An arginine near the start of the target sequence stood out in this site on Endonuclease III-like protein 1. The starting design, a 63-residue minibinder with two helices, surrounded it with backbone hydrogen bonds, a salt bridge and hydrophobic side chains. All structures and binding effects described here were predicted, and none of the binders was made or tested.

Target sequence: MRPQMVRRYQVLLALMLSSQTKDQVTAGAMQRLRARGLTVDSILQTDDNTLGKLIYPVGFWRTKVKFIKQTSAILQQHYNGDIPASLSELVALPGVGPKMAHLAMAVAWGIVSGIAVDTHVHRIANRLRWTKRMTRSPEETRIALEEWLPRELWSEVNGLLVGFGQQICLPVHPRCQTCLNKTLCPSAQSF

Starting binder: MSFQEKLKKLQRRIIKAQILKKKEKKARKLLSSGDDDEFMDALMEVIVAAKSFYADSNDNFFN

Backbone model:
């Protein structure tokens, strides 16, 4: 039986191996590793030479051996053998970049790395007419925004709109008089 | 860049993003309930789709 924690680790490992590597080579490396029972503990008990032979010819395999061992040690010592459920903690792991962390969140944790749309983002996106049509729910708003916004902007939009909604664009009596966007906002005159 | 080129670039990015999201959902479902080989195959499909979506980015899109 393989617990979901072991599969989450394997998601991260496959992503680390995949960088600058043909997909078939990554799949072969994963197959060889899985044949031995691929877990955090098994990787830490495998010496660097043997691990290198198992992943060869993955691109940059010597460097990836070191990153995989370092990351696995951190997971064992600080995360109880699991991968973090947080983008910032994933990106802090050796050999893990922002795009890998985004994919690991989506696949390993089912946390969709889309635009986080709460009631603030939902309200403001509709007030600004970023949704083209009024939407009925935060989920409809998320779908509408993701249809046209470049993915690179998704986390920035969330942080900006949550803060804006807490301080200026309030649910009741938005502070449009002090809003720097009031001249461009199609809803400012309604308040 | 012309308005038409901006629109085409945006449409391509949207299409690739939608494909990637579909593959992520499939792999996530199989992580909790699929057999090991189905899960690994779905994970490889995520990697393929991610490389296609990020192809217009810098060379280190997985780092």
């Amino acid at each position: 039986m393989r617990p979901q924690m072991v599969r989450r680790y394997q998601v991260l490992l496959a992503l680390m191996l995949s960088s600058q590597t043909k997909d078939q080579v990554t799949a072969g490396a994963m197959q060889r590793l899985r044949a031995r029972g691929l877990t955090v503990d098994s990787i830490l008990q495998t010496d660097d030479n043997t691990l290198g032979k198992l992943i060869y010819p993955v691109g940059f395999w010597r460097t990836k051996v070191k990153f995989i061992k370092q990351t696995s040690a951190i997971l064992q010592q600080h995360y109880n053998g699991d991968i973090p459920a947080s983008l910032s903690e994933l990106v802090a792991l050796p050999g893990v970049g922002p795009k890998m962390a985004h994919l690991a969140m989506a696949v390993a944790w089912g946390i969709v790395s889309g635009i986080a749309v709460d009631t603030h983002v939902h309200r403001i996106a509709n007030r600004l007419r970023w949704t083209k049509r009024m939407t009925r729910s935060p989920e409809e708003t998320r779908i509408a925004l993701e249809e046209w916004l470049p993915r690179e902007l998704w986390s920035e939009v969330n942080g900006l709109l949550v803060g804006f909604g807490q301080q200026i664009c309030l649910p009741v009596h938005p502070r449009c008089q002090t809003c720097l966007n009031k001249t461009l906002c199609p809803s400012a005159q309604s308040f | 860049m012309s308005f038409q080129e901006k629109l085409k670039k945006l449409q391509r990015r949207i299409i690739k993003a939608q494909i990637l999201k579909k593959k992520e959902k499939k792999a996530r479902k199989l992580l909790s309930s699929g057999d090991d080989d189905e899960f690994m195959d779905a994970l490889m499909e995520v990697i393929v789709a991610a490389k296609s979506f990020y192809a217009d980015s810098n060379d280190n899109f997985f780092n």

That arginine, target Arg7, met the binder at the turn between its helices. The binder's second helix continued across target Val11, Ala14 and Met30, and its tail reached target Met100 and Leu103. Each candidate below added substitutions to the current lead, the best binder up to that point.

## Candidate 1: L20E/L30D/M40E

With L20E/L30D/M40E, the binder was predicted to bind far worse. Originally, binder Leu20 lay against target Leu103, binder Met40 against target Met30 and Arg34, and the backbone of binder Leu30 hydrogen-bonded to target Arg7. The candidate could not be placed reliably, so its contacts were unknown. Burying carboxylates in place of hydrophobic side chains was probably costly, though no single substitution could be blamed.

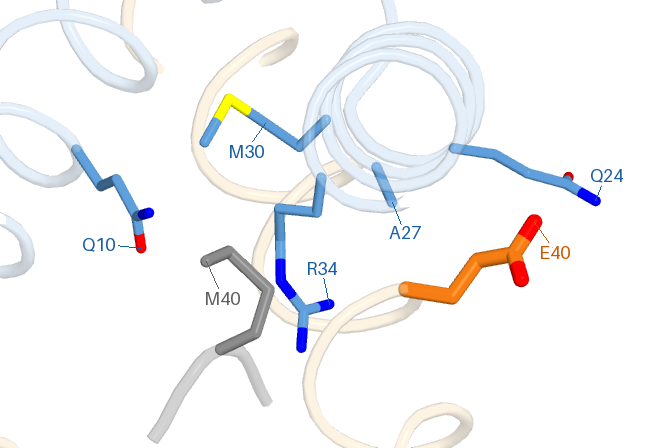
M40E laid onto the earlier pose near target Met30 and Arg34, with the old side chain gray, the new one orange and target residues blue. Dashes in these pictures mark polar contacts in a single prediction; the text counts only contacts that most of the models share.

## Candidate 2: R28H/S32L

R28H/S32L improved the modelled interface and became the current lead. Late in the binder's first helix, Arg28 had only grazed the target. His28 hydrogen-bonded to the backbone of target Val107 and nestled against that residue, Trp109 and Gly110. Binder Leu32 added a hydrogen bond from its backbone to target Gln4. A compact ring may have suited this helix end better than a long, flexible arginine, but the substitutions were not tested separately.

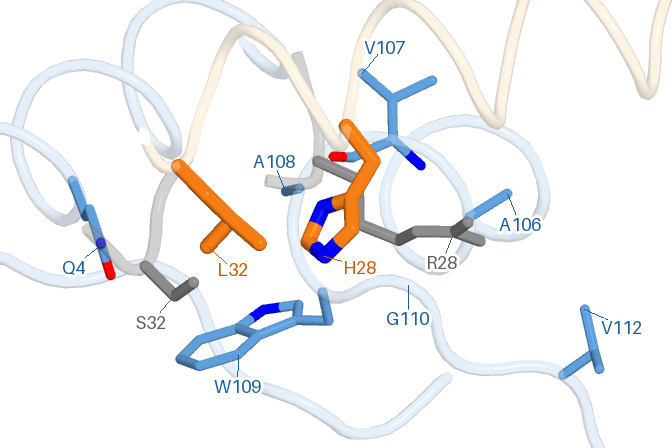
R28H/S32L beside target Gln4, Val107, Trp109 and Gly110.

## Candidate 3: D36E

D36E left predicted binding about the same and was not kept. At the start of the second helix, binder Asp36 had formed a salt bridge with target Arg7, whereas the longer glutamate only brushed it. That bridge apparently contributed little, as is common for ion pairs exposed to water.

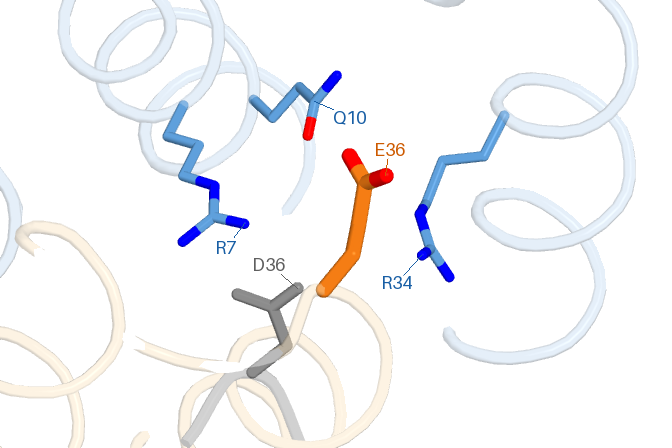
D36E near target Arg7, Gln10 and Arg34.

## Candidate 4: S2I/Q11I/D37L/F53W

The modelled interface deteriorated under S2I/Q11I/D37L/F53W. In the binder's second helix, Leu37 gave up the salt bridge to target Arg34, and Trp53 lost the phenylalanine's packing against target Pro150 and Leu153. Neither new isoleucine held a lasting contact. Either loss may have mattered, and the added hydrophobic surface found no partner.

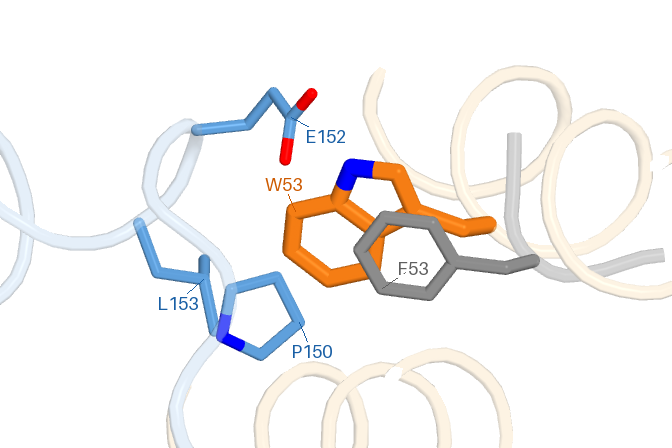
F53W near target Pro150, Glu152 and Leu153.

## Candidate 5: Q18W/L43F

Q18W/L43F was predicted to bind worse. In the first helix, binder Gln18 had rested on target Trp148, a contact the tryptophan did not keep. In the second, binder Phe43 reached beyond target Val11 and Ala14 to Leu15 and Val107, but neighbouring binder Ile47 lost its contact with target Ala14. The ring may have crowded an already filled space, so touching more residues need not mean a better fit.

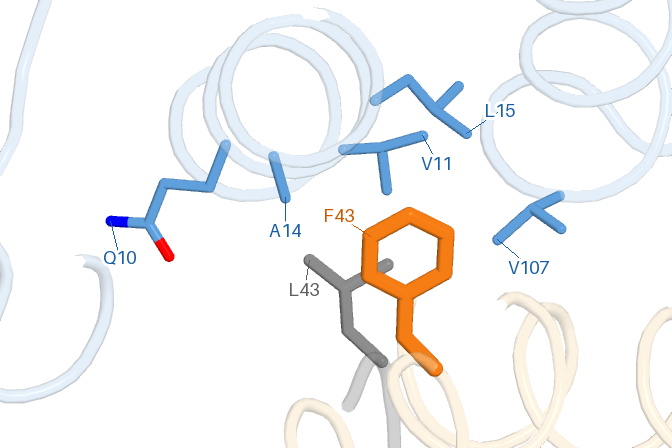
L43F among target Val11, Ala14, Leu15 and Val107.

## Candidate 6: M44L/N63A

M44L/N63A made little difference to the modelled interface, and the current lead stayed. Binder Leu44 sat on target Ala27 as methionine had, suggesting that either aliphatic side chain served. At the binder's C-terminus, Ala63 gained a backbone hydrogen bond to target Gln20 without evident benefit.

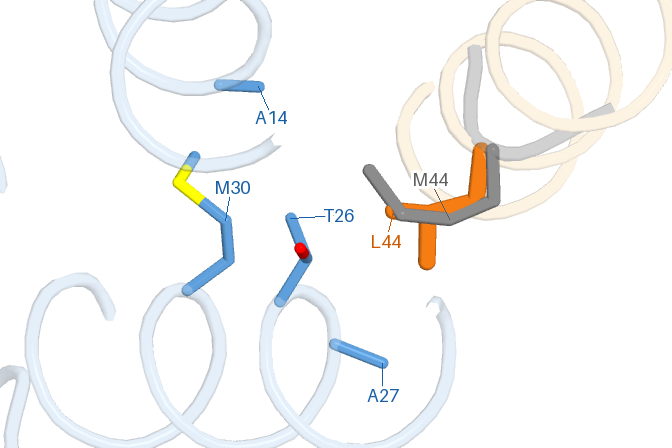
M44L near target Thr26, Ala27 and Met30.

## Candidate 7: K21R

K21R was predicted to bind better and was carried forward. In the first helix, binder Lys21 had hydrogen-bonded to the backbone of target Glu146 and Glu147 and leaned on Glu147 and Trp148. Arginine kept the positive charge but only skimmed target Ala106, Val112, Glu147 and Trp148. These contacts did not explain the gain.

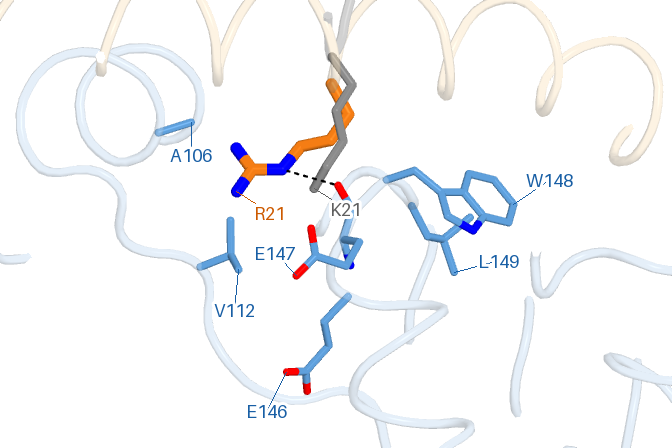
K21R near target Val112, Glu146, Glu147 and Trp148.

## Candidate 8: F53L

Predicted binding held roughly steady with F53L, which was not adopted here. Binder Phe53 had packed against target Leu153, while the smaller leucine made no persistent contact. This patch therefore seemed dispensable.

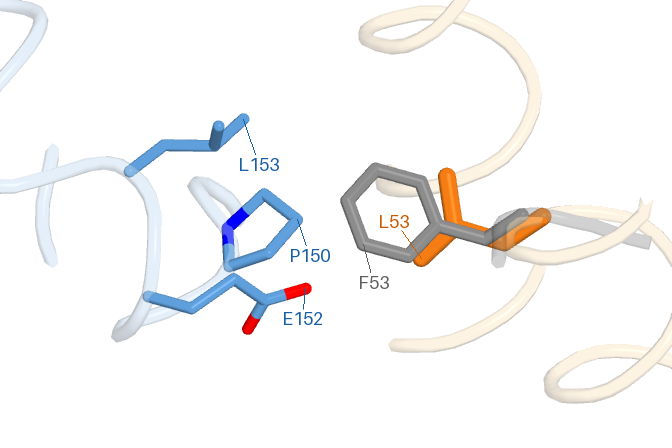
F53L beside target Pro150, Glu152 and Leu153.

## Candidate 9: L7Y/L31W

After L7Y/L31W, the modelled interface deteriorated sharply. Binder Tyr7 found no stable partner. Binder Trp31 kept the leucine's contacts with target Gln4, Arg7 and Arg8 but lost Ala108. The binder also shifted, separating its Leu32 backbone from target Gln4 and its Phe62 from target Met100. The indole was plausibly too large for this spot, although its effect was not isolated.

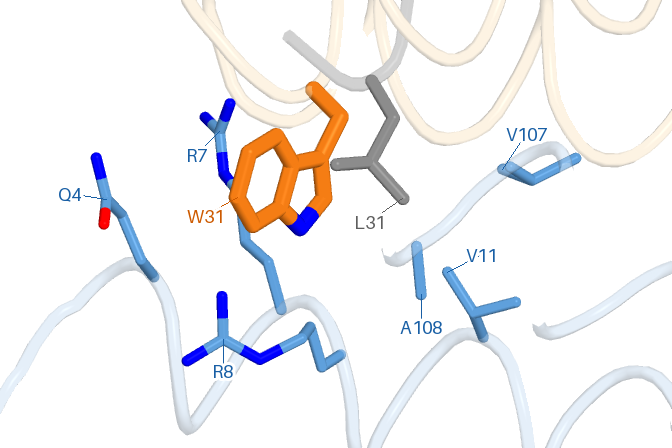
L31W among target Gln4, Arg7, Arg8 and Ala108.

## Candidate 10: Q4R/L20Q/F39M/L43F

The Q4R/L20Q/F39M/L43F candidate was predicted to bind worse. Binder Arg4 lost the glutamine's hold on target Leu180, binder Gln20 scarcely reached target Leu103, and binder Met39 kept target Arg7 but not Val11. Binder Phe43 again extended to target Leu15 and Val107. The pose moved, breaking the backbone hydrogen bond from binder Leu30 to target Arg7. Disturbed hydrophobic packing was a likely cause.

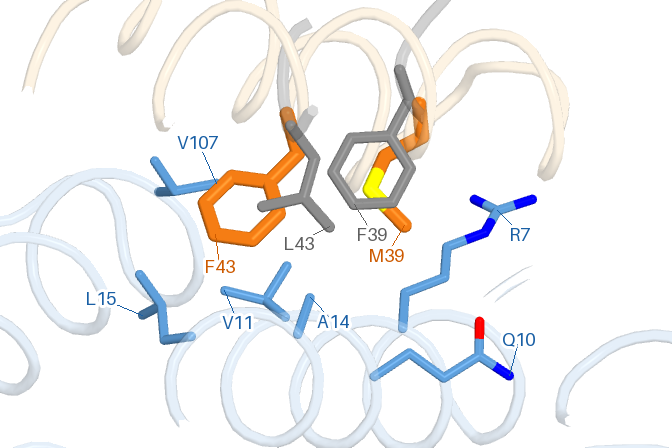
F39M/L43F near target Arg7, Val11, Ala14 and Val107.

## Candidate 11: Q4E/V48A/F53L/F61A

The modelled interface improved with Q4E/V48A/F53L/F61A, and all four entered the current lead. Each weakened or removed a contact, with target Leu180, Asp23, Leu153 and Leu103 respectively. Meanwhile, binder Phe62 took up packing on target Leu103, and binder Met44 gained target Thr26. Trimming side chains may have let their neighbours settle. F53L alone had been neutral, but the credit could not be divided further.

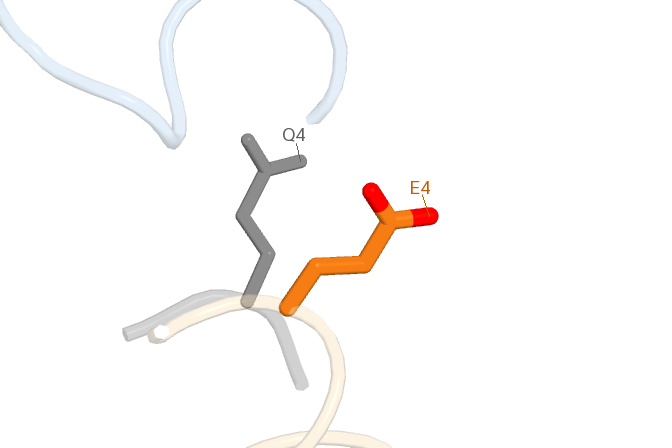
Q4E with the old binder laid onto the new pose and no target residue near enough to draw.

## Candidate 12: L10T/Q11E/N60D

L10T/Q11E/N60D was predicted to bind better, making it the current lead. In the binder's first helix, Thr10 shed faint contacts with target Trp130 and Leu153, position 11 remained disengaged, and Ile14 left target Trp148. In the tail, binder position 60 traded a glancing contact with target Lys99 for one with Gln20. Nothing in these contacts accounted for the improvement.

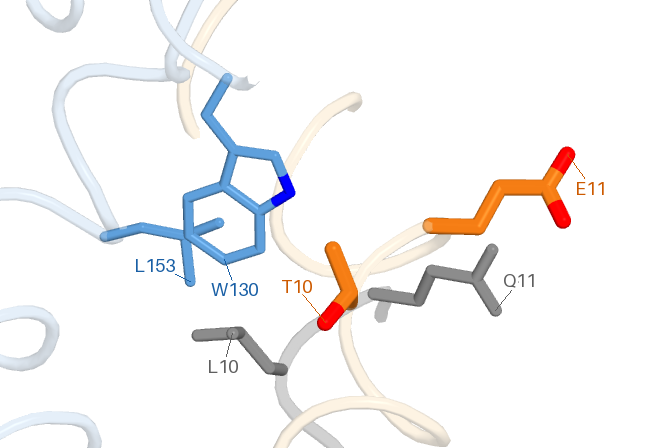
L10T/Q11E with target Trp130 and Leu153.

## Candidate 13: F3L/D35S

F3L/D35S left the modelled interface essentially as good as before and was set aside. Binder position 3 stayed off the target, and position 35, in the turn, only grazed target Arg7 with either side chain. Binder Leu32 exchanged its hydrogen bond to target Gln4 for packing. Both substituted positions appeared peripheral.

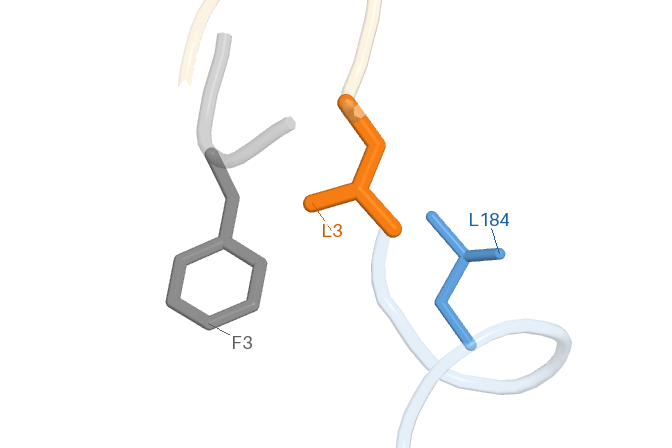
F3L near target Leu184, with the old binder laid onto the new pose.

## Candidate 14: R13Q/L31Y/D35T/F62H

Carrying R13Q/L31Y/D35T/F62H, the binder was predicted to bind worse. Its Tyr31 gained a hydrogen bond to target Arg8 but, like tryptophan earlier, lost target Ala108 in a shifted pose. Binder His62 gave up the phenylalanine's packing on target Ser18, Ser19, Met100 and Leu103, perhaps being too polar for that surface. Contacts at binder positions 13 and 35 were unchanged, making the other two substitutions the likelier causes.

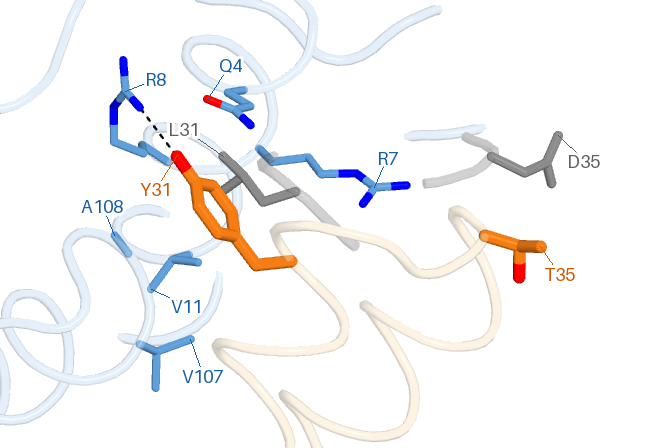
L31Y/D35T near target Gln4, Arg7, Arg8 and Ala108.

## Candidate 15: D35S/Y54E/N63D

D35S/Y54E/N63D was predicted to bind about as well as the current lead and was not retained. Binder Glu54 kept the tyrosine's packing on target Lys99 and added a salt bridge, while binder Ser35 and Asp63 made little or no contact. The pose shifted, bringing the binder's N-terminal end against target Gly163, Phe164 and Ile168 but breaking the hydrogen bond from binder Leu32 to target Gln4. Gains and losses may have cancelled.

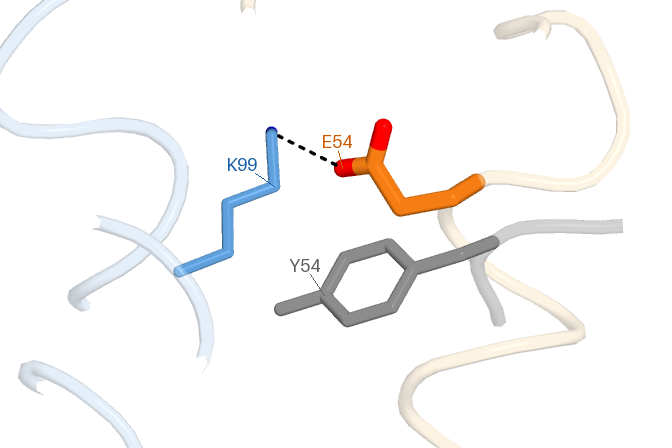
Y54E beside target Lys99.

## What the predictions favored

Candidate 12 was the best design overall and was predicted to bind far better than the start. It carried Q4E/L10T/Q11E/K21R/R28H/S32L/V48A/F53L/N60D/F61A.

Final binder: MSFEEKLKKTERRIIKAQILRKKEKKAHKLLLSGDDDEFMDALMEVIAAAKSLYADSNDDAFN

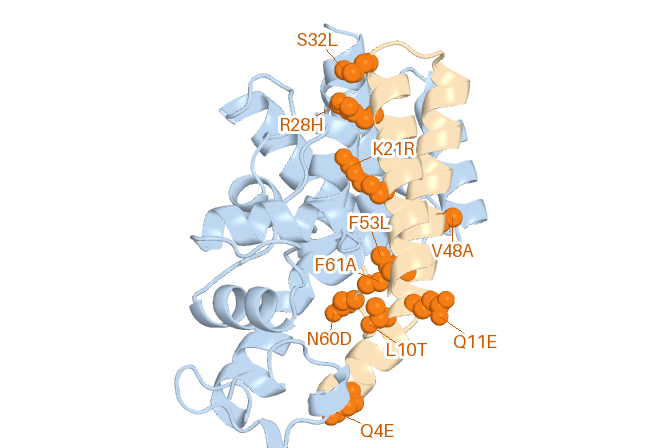
The final complex, with the target pale blue, the binder pale orange and side chains that differ from the start as orange spheres.

In this confidently modelled interface, target Arg7 was held by the backbone of binder Leu30, Leu31 and Gly34, with Asp36 and Phe39 alongside. The predictions favored leucine at binder position 31, together with the His28 and Leu32 pair, which hydrogen-bonded to target Val107 and Gln4.

They also favored a hydrophobic face on the second helix, where binder Phe39, Met40, Met44, Leu43 and Ile47 covered target Val11, Ala14, Leu15, Ala27 and Met30. Hydrophobic binder Leu20 and Phe62 lay against target Leu103. Charged residues bordered this core, with binder Asp37 paired to target Arg34 and binder Lys51 to target Asp23, though Lys51 was never varied.

The changes to avoid, all inferred from combined substitutions, were charged or polar residues at binder positions 20, 40 and 62, and aromatic rings in place of Leu31 or Leu43. Packing at position 53 and the Asp36 salt bridge appeared optional. Overall, the predictions favored a closely fitted core over added bulk or extra peripheral contacts.